Client: The target is a DUF3349 domain-containing protein from Janthinobacterium, with this sequence: MRLQDTLPPPLSGAARMLRSAYPGGMPDAAYFPVLALLYEHFSDRNLALLVAAVTGKDEARVGNDIHACASSKPEPAAIAAVRSLLERHGLQAVCAEDE

The starting minibinder is: SDEELFRKVAKFLKEKIEEFKKKGNSPEIREIVKVVKFLYRKIEFALEDDDPYFTPEILKVLAEVELKETKNEDLKKILREVIEKLSQ

The predicted pose of the binder on its target:
Amino acid sequence: MRLQDTLPPPLSGAARMLRSAYPGGMPDAAYFPVLALLYEHFSDRNLALLVAAVTGKDEARVGNDIHACASSKPEPAAIAAVRSLLERHGLQAVCAEDE
Amino acid sequence: SDEELFRKVAKFLKEKIEEFKKKGNSPEIREIVKVVKFLYRKIEFALEDDDPYFTPEILKVLAEVELKETKNEDLKKILREVIEKLSQ
């Protein structure tokens, strides 16, 4: 059983958003910008679980990639492009977790 | 312990959020509050989720990145204190 089918409510909504935004799969070019964009909204553990579930990548590998983004951020233009796309797929609702 | 260190830094950061929110809403104040809240939120996630991926060393890296990027002297002072606390 894949973890992505049983993600808890905060993560399941984010997974739905990402799958809606990338129906054919997340392209390699979007991977690090997505990590950088979502970083402040999730714990490192939950972000790794979420992105591993959506991409099929190993969770530990995603965790290492999250740390790479923490020290060497992707280009701001690439992050902005992903933000613009995800806003059309529900990013505001996913990021409003304080409520 | 990592938990004790996180709680010490979190207490410091929360105090700075409250301190600077009282000083108004200038662009400089908004920058300080935004960055400090970001660091505080990452610590809260670590403490709530018992996150094995987020360590004091990663928090130190985040603070160092922000320190290098900002021109705000008040924010630099806060970030240097965070880095110092995480180095001791």
């Amino acid at each position: 059983m894949r973890l992505q089918d049983t993600l808890p409510p905060p993560l399941s909504g984010a997974a739905r958003m990402l799958r809606s935004a990338y129906p054919g799969g997340m392209p390699d070019a979007a991977y690090f910008p997505v990590l950088a964009l979502l970083y402040e909204h999730f714990s490192d553990r939950n972000l790794a679980l979420l992105v591993a579930a959506v991409t099929g990548k190993d969770e530990a590998r995603v965790g290492n990639d999250i740390h790479a983004c923490a020290s060497s951020k992707p280009e701001p233009a690439a992050i902005a492009a992903v933000r613009s796309l995800l806003e059309r797929h529900g990013l505001q609702a996913v990021c409003a977790e304080d409520e | 312990s990592d938990e004790e260190l996180f709680r010490k830094v979190a207490k410091f950061l929360k105090e700075k959020i409250e301190e600077f929110k009282k000083k108004g809403n200038s662009p400089e104040i908004r920058e300080i509050v935004k960055v400090v809240k970001f660091l505080y939120r990452k610590i809260e996630f670590a403490l709530e989720d018992d996150d094995p991926y987020f360590t004091p060393e990663i928090l130190k890296v985040l603070a160092e990145v922000e320190l290098k990027e900002t021109k705000n002297e008040d924010l630099k002072k806060i970030l240097r204190e965070v880095i110092e606390k995480l180095s001791q």

Consultant: Every structure and outcome here is a computed view of the interface, not a laboratory measurement.

Client: The binder's F54, in a loop, rests against the target's D44. Is F54Y predicted to strengthen binding?

Consultant: No, predicted binding gets much weaker, and the mutant cannot be placed reliably on the target. Tyrosine adds only a hydroxyl, so the site may lack room for a polar group at the ring's tip. The starting sequence remains the working design.

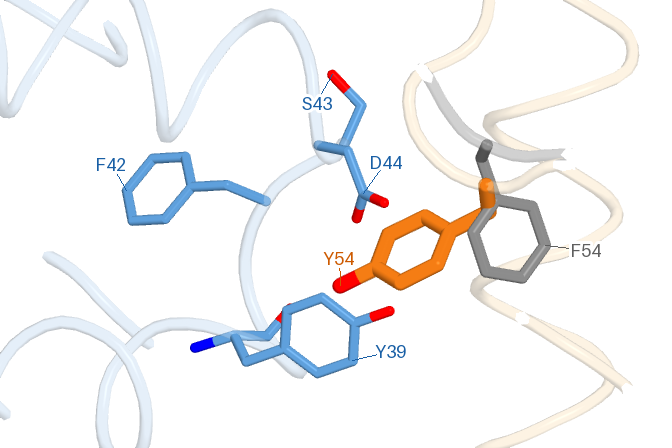
F54Y laid onto the earlier pose near target Y39, F42, S43 and D44, with the old side chain gray, the new one orange and target residues blue. Here and below, any dashes link polar atoms that lie close in one sampled model; the text goes by what most predictions agree on, which may be fewer bonds.

Client: Is F54T, which puts a small side chain in place of that ring against target D44, expected to enhance or reduce affinity?

Consultant: It is expected to reduce it sharply, and no dependable bound arrangement emerges. Threonine probably covers too little of the surface that phenylalanine fills.

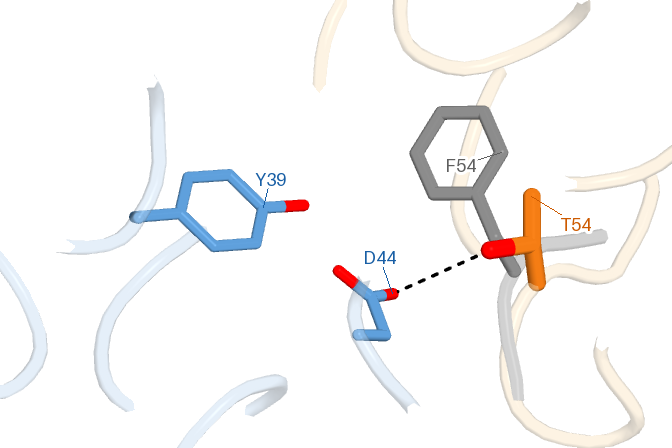
F54T beside target Y39 and D44.

Client: On the binder's second helix, R41 hydrogen-bonds to the backbone of target E40 and forms a salt bridge with target D98. Is the R41Y mutant predicted to bind worse?

Consultant: Yes, far worse, and its position on the target becomes uncertain. Tyrosine gives up the positive charge and puts a rigid ring among acidic target residues, and either change could be responsible.

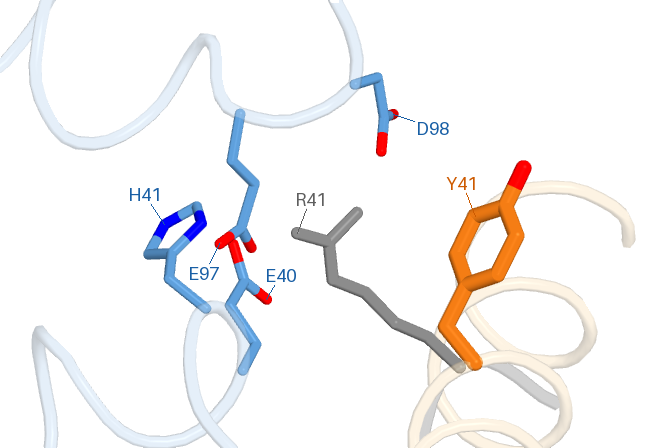
R41Y laid onto the earlier pose, with target E40, H41, E97 and D98.

Client: The binder's loop residue D51 lies against target D44 and R45 and hydrogen-bonds to their backbone, although it shares D44's negative charge. Where does D51T stand relative to the working design?

Consultant: Behind it in predicted binding, with no well-defined docking. Aspartate's carboxylate is a good acceptor for backbone NH groups, and those bonds seem to be worth more than relief from the nearby like charge.

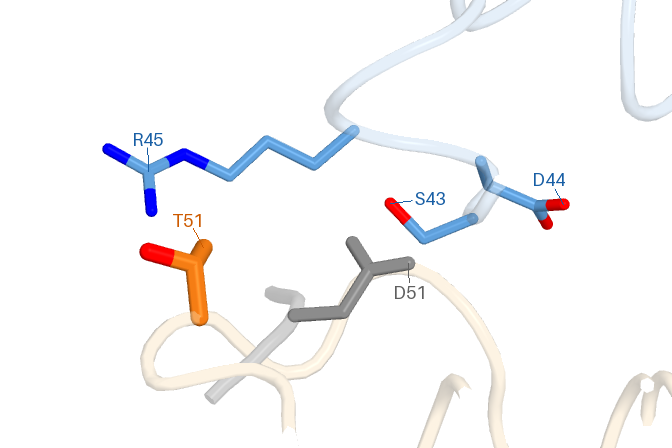
D51T next to target S43, D44 and R45.

Client: F45, on the binder's second helix, sits against target H41, F42 and S43. Does the F45S mutant lose or gain affinity?

Consultant: It is predicted to lose a great deal, and the complex no longer takes a clear shape. Serine is small and polar, so it likely leaves bare a patch that needs nonpolar cover.

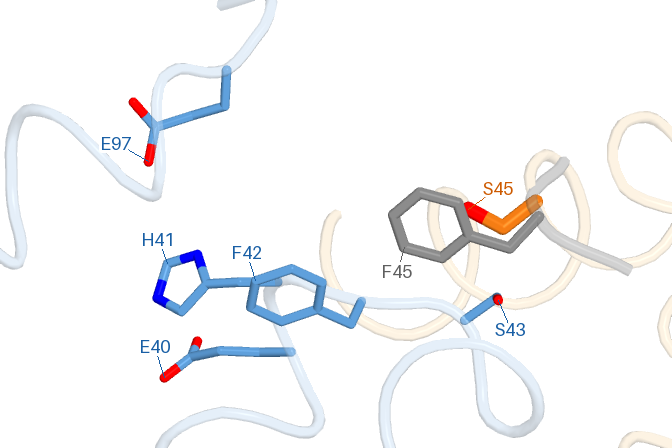
F45S with target E40, H41, F42, S43 and E97.

Client: E69, on the binder's third helix, makes a salt bridge with target K73. Tell me if E69N compromises binding.

Consultant: No, predicted binding is intact, although N69 makes no lasting contact with the target. The bridge appears dispensable, perhaps because the binder's E66 also pairs with K73. With nothing gained, the working design keeps E69.

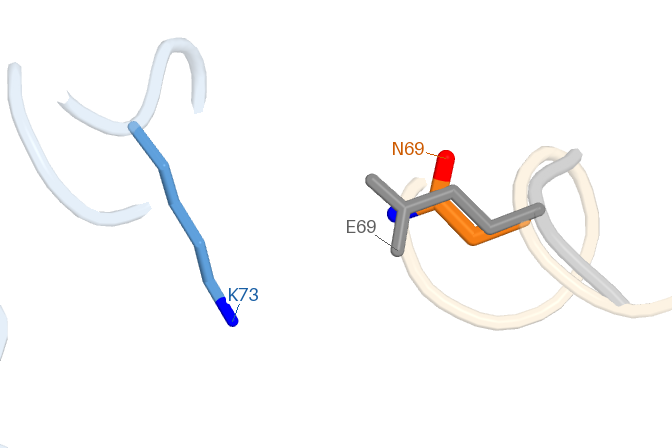
E69N and target K73.

Client: Does F54D, which swaps the binder's ring against target D44 for a carboxylate, strengthen binding?

Consultant: No, modelled binding gets far weaker, with no trustworthy placement. Repulsion from D44 may contribute, but the neutral tyrosine and threonine also fare badly. The simplest inference is that this spot needs a sizeable, wholly nonpolar side chain.

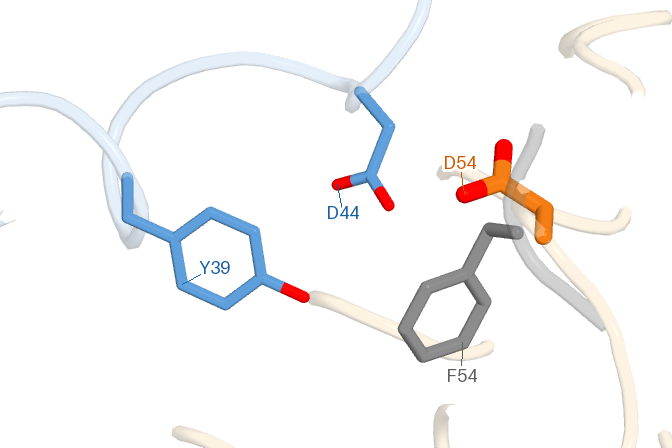
F54D laid onto the earlier pose, near target Y39 and D44.

Client: The binder's loop residue Y53 touches target D44, R45 and G63. Its side chain hydrogen-bonds to target E59, and its backbone to target H67. Is Y53F expected to enhance or reduce affinity?

Consultant: It is expected to reduce it greatly, leaving the binding mode unresolved. Only the hydroxyl is removed, which points to its bond with E59 as an important anchor. These neighboring binder positions have opposite preferences: 53 favors the hydroxyl, while 54 does better without one.

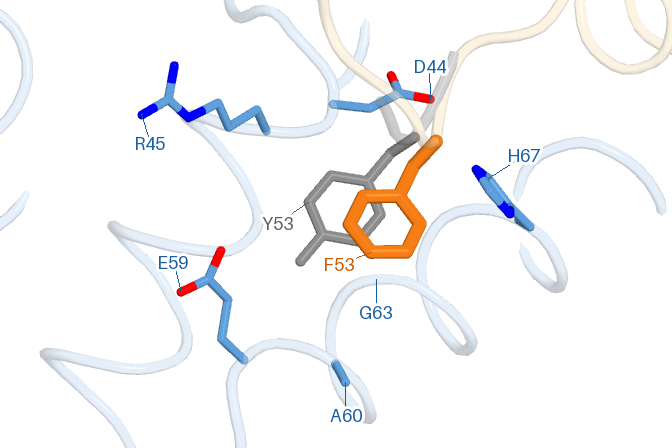
Y53F laid onto the earlier pose, among target D44, R45, E59, A60, G63 and H67.

Client: K42, on the binder's second helix, lies along target Y39, hydrogen-bonds to the backbone of target Y39 and F42, and forms a salt bridge with target D44. Is the K42E mutant going to bind worse?

Consultant: Yes, it is predicted to bind much worse and finds no settled position. Glutamate cannot donate hydrogen bonds to backbone carbonyls as lysine does, and it would face D44 with a like charge.

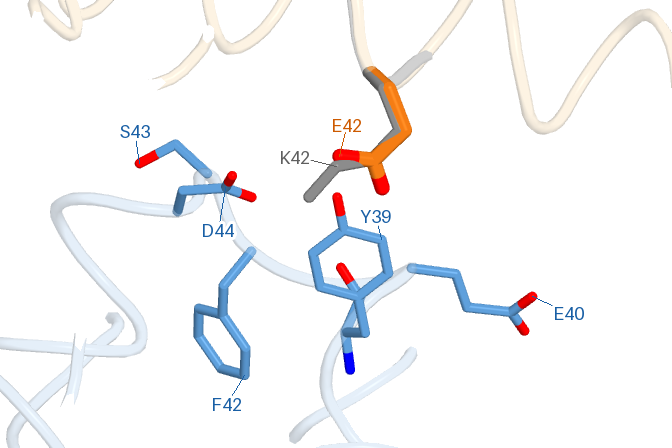
K42E laid onto the earlier pose, with target Y39, E40, F42, S43 and D44.

Client: I58, on the binder's third helix, contacts target H67. Where does I58F stand relative to the working design?

Consultant: Far ahead in predicted binding. F58 keeps the contact with H67 and also reaches target A70. Elsewhere, the binder's Y53 picks up target A48, while its V61 loses touch with target S71. The larger, flat ring probably fills space along this target helix that isoleucine leaves open. I58F joins the working design.

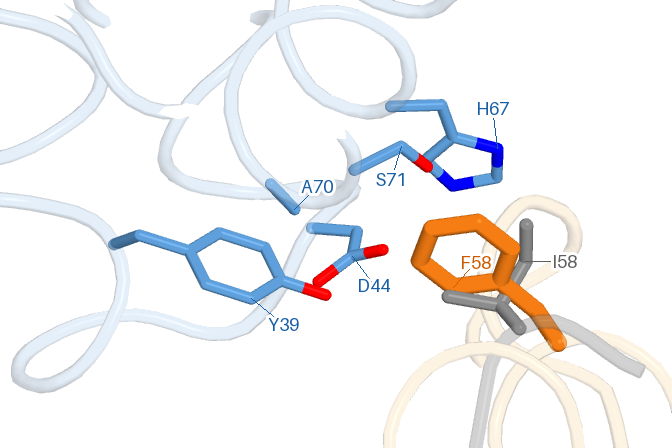
I58F with target Y39, D44, H67, A70 and S71.

Client: With the binder's F58 now against target H67 and A70, does the F58Y mutant lose or gain affinity?

Consultant: It loses heavily in the prediction. Y58 still meets H67 but no longer A70, and the binder's Y53 lets go of target A48. The added hydroxyl may be hard to accommodate where a plain ring fits closely, so F58 stays.

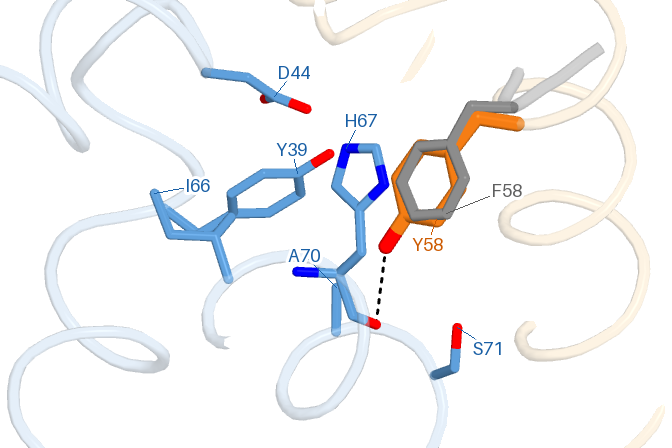
F58Y with target Y39, D44, I66, H67, A70 and S71.

Client: F38, on the binder's second helix, leans on target Y39 and E40. Tell me if F38A compromises binding.

Consultant: Yes, predicted binding is badly compromised. A38 only grazes E40 and no longer reaches Y39, and the contact between binder Y53 and target A48 disappears. A methyl group presumably cannot replace the broad surface that the ring lays against the target.

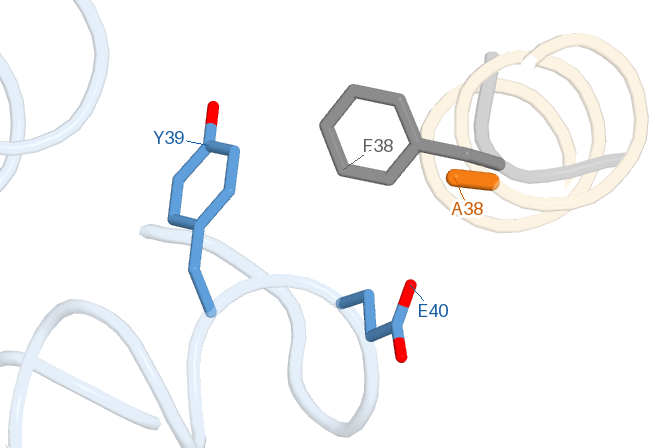
F38A beside target Y39 and E40.

Client: Back to the binder's F45, against target H41, F42 and S43. Does F45D strengthen binding?

Consultant: No, computed binding gets far weaker, and the mutant has no convincing place on the target. As with serine, the nonpolar bulk is gone, and burying a charge near target E40 would probably add to the cost.

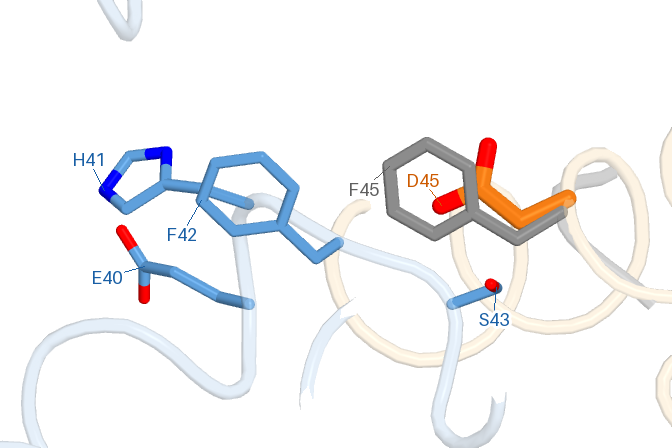
F45D laid onto the earlier pose, with target E40, H41, F42 and S43.

Client: The binder's K42 bonds to the backbone of target Y39 and F42 and pairs with target D44. Is K42R expected to enhance or reduce affinity?

Consultant: It is expected to reduce it severely, and the docking becomes unreliable. Arginine keeps the positive charge, so charge alone is not enough. Taken with K42E, this suggests a site shaped for lysine's compact ammonium group, where arginine's broad, flat end fits poorly.

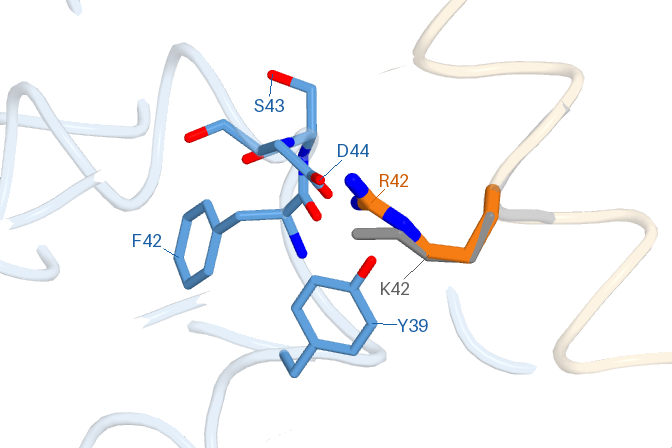
K42R laid onto the earlier pose, near target Y39, F42, S43 and D44.

Client: Is the F45L mutant, with leucine replacing the binder's ring against target H41, F42 and S43, going to bind worse?

Consultant: No, it is predicted to bind better. L45 keeps F42 and S43 but gives up H41. The backbone of the binder's D50 gains a hydrogen bond to target R45, while binder Y53 loses target A48. Considering serine and aspartate too, the position seems to need nonpolar bulk but not an aromatic ring, and leucine may let the adjoining loop settle more comfortably. The working design now carries I58F and F45L.

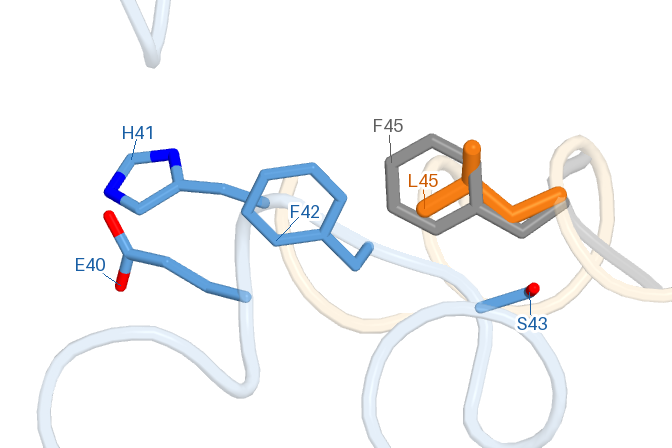
F45L with target E40, H41, F42 and S43.

Client: In this working design, the binder's R41 only brushes target E40. Where does R41K stand?

Consultant: Level with the working design in predicted binding. K41 makes just glancing contact with target E40 and E97. A flexible, positive side chain seems adequate at this acidic edge, unlike the tyrosine tried in the starting design. R41 is retained.

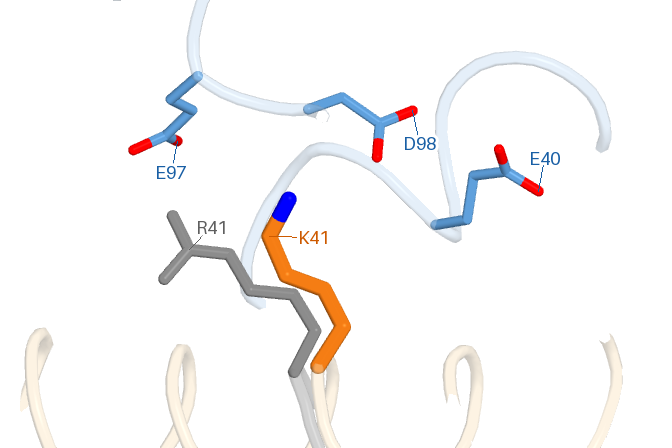
R41K near target E40, E97 and D98.

Client: The binder's F58 still contacts target H67 and A70. Now that L45 is present, does the F58Y mutant lose or gain affinity?

Consultant: It again loses a lot of predicted affinity. This time Y58 keeps both contacts and even hydrogen-bonds to the backbone of H67, so the contacts do not explain the drop, and losing A70 cannot be the general cause. One possibility is that stripping water from the hydroxyl costs more than the bond repays.

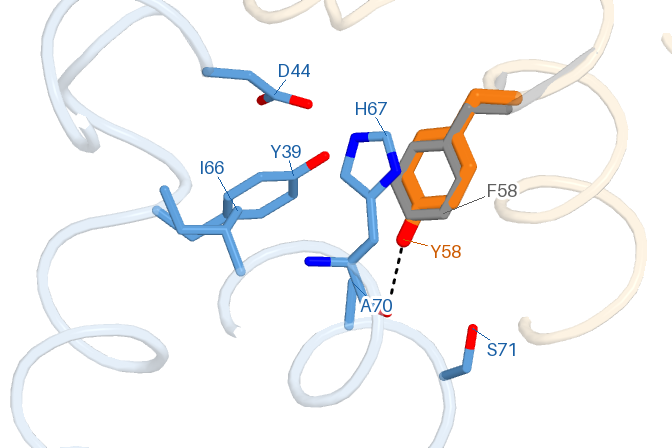
F58Y in the L45 background, with target Y39, D44, I66, H67, A70 and S71.

Client: V36, on the binder's second helix, has no persistent contact with the target. Tell me if V36L compromises binding.

Consultant: No, modelled binding is intact. L36 also stays clear of the target, so this conservative change probably has little bearing on the interface. The working design keeps V36.

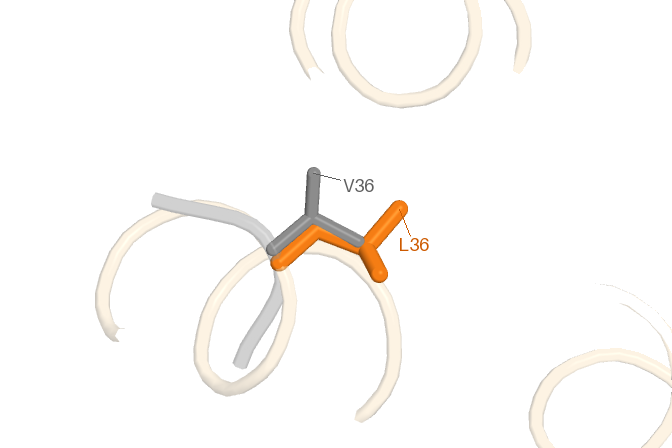
V36L, with no target residue close enough to be drawn.

Client: The binder's loop residue D50 hydrogen-bonds through its backbone to target R45. Does D50G strengthen binding?

Consultant: No, predicted binding stays about the same. G50 makes only faint contact with R45, so neither the aspartate side chain nor that bond appears essential. This also argues against crediting the bond for the gain from F45L. D50 stays.

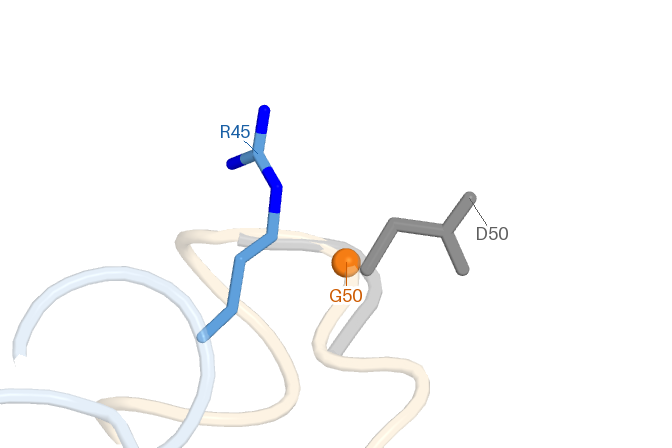
D50G beside target R45.

Client: Which design comes out best overall?

Consultant: The one with I58F and F45L, which is predicted to bind far better than the start and has a confidently modelled interface. Its sequence is: SDEELFRKVAKFLKEKIEEFKKKGNSPEIREIVKVVKFLYRKIELALEDDDPYFTPEFLKVLAEVELKETKNEDLKKILREVIEKLSQ

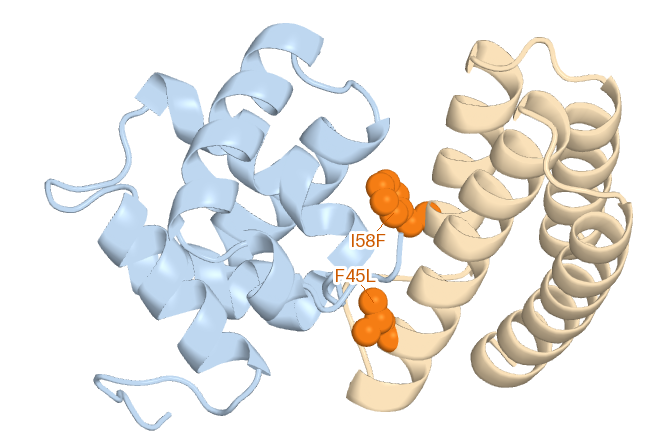
The whole final complex, with the target pale blue, the binder pale orange and the side chains that differ from the start as orange spheres.

Client: What does this target want from a binder?

Consultant: The predictions favor well-fitted nonpolar side chains around a few precise polar anchors, mainly along target Y39 to R45 and the helix bearing E59, H67 and A70. For packing, they favor phenylalanine at binder position 38 against target Y39 and E40, at 54 against target D44, and at 58 against target H67 and A70, along with leucine at 45 against target F42 and S43.

The favored anchors are the binder's K42, bonding to the target backbone and D44; its D51, bonding to the backbone of target D44 and R45; and its Y53, whose hydroxyl meets target E59. The binder's D49 also bonds to target S43 and N46, but its importance is untested. Binder positions 36, 50 and 69 tolerate the mutations tried, and 41 accepts lysine or arginine.

The predictions disfavor shrinking 38, small polar or acidic residues at 45 or 54, tyrosine at 41, 54 or 58, and threonine at 51. Even the seemingly mild K42R and Y53F are costly in the models, so the anchors are best kept as they are.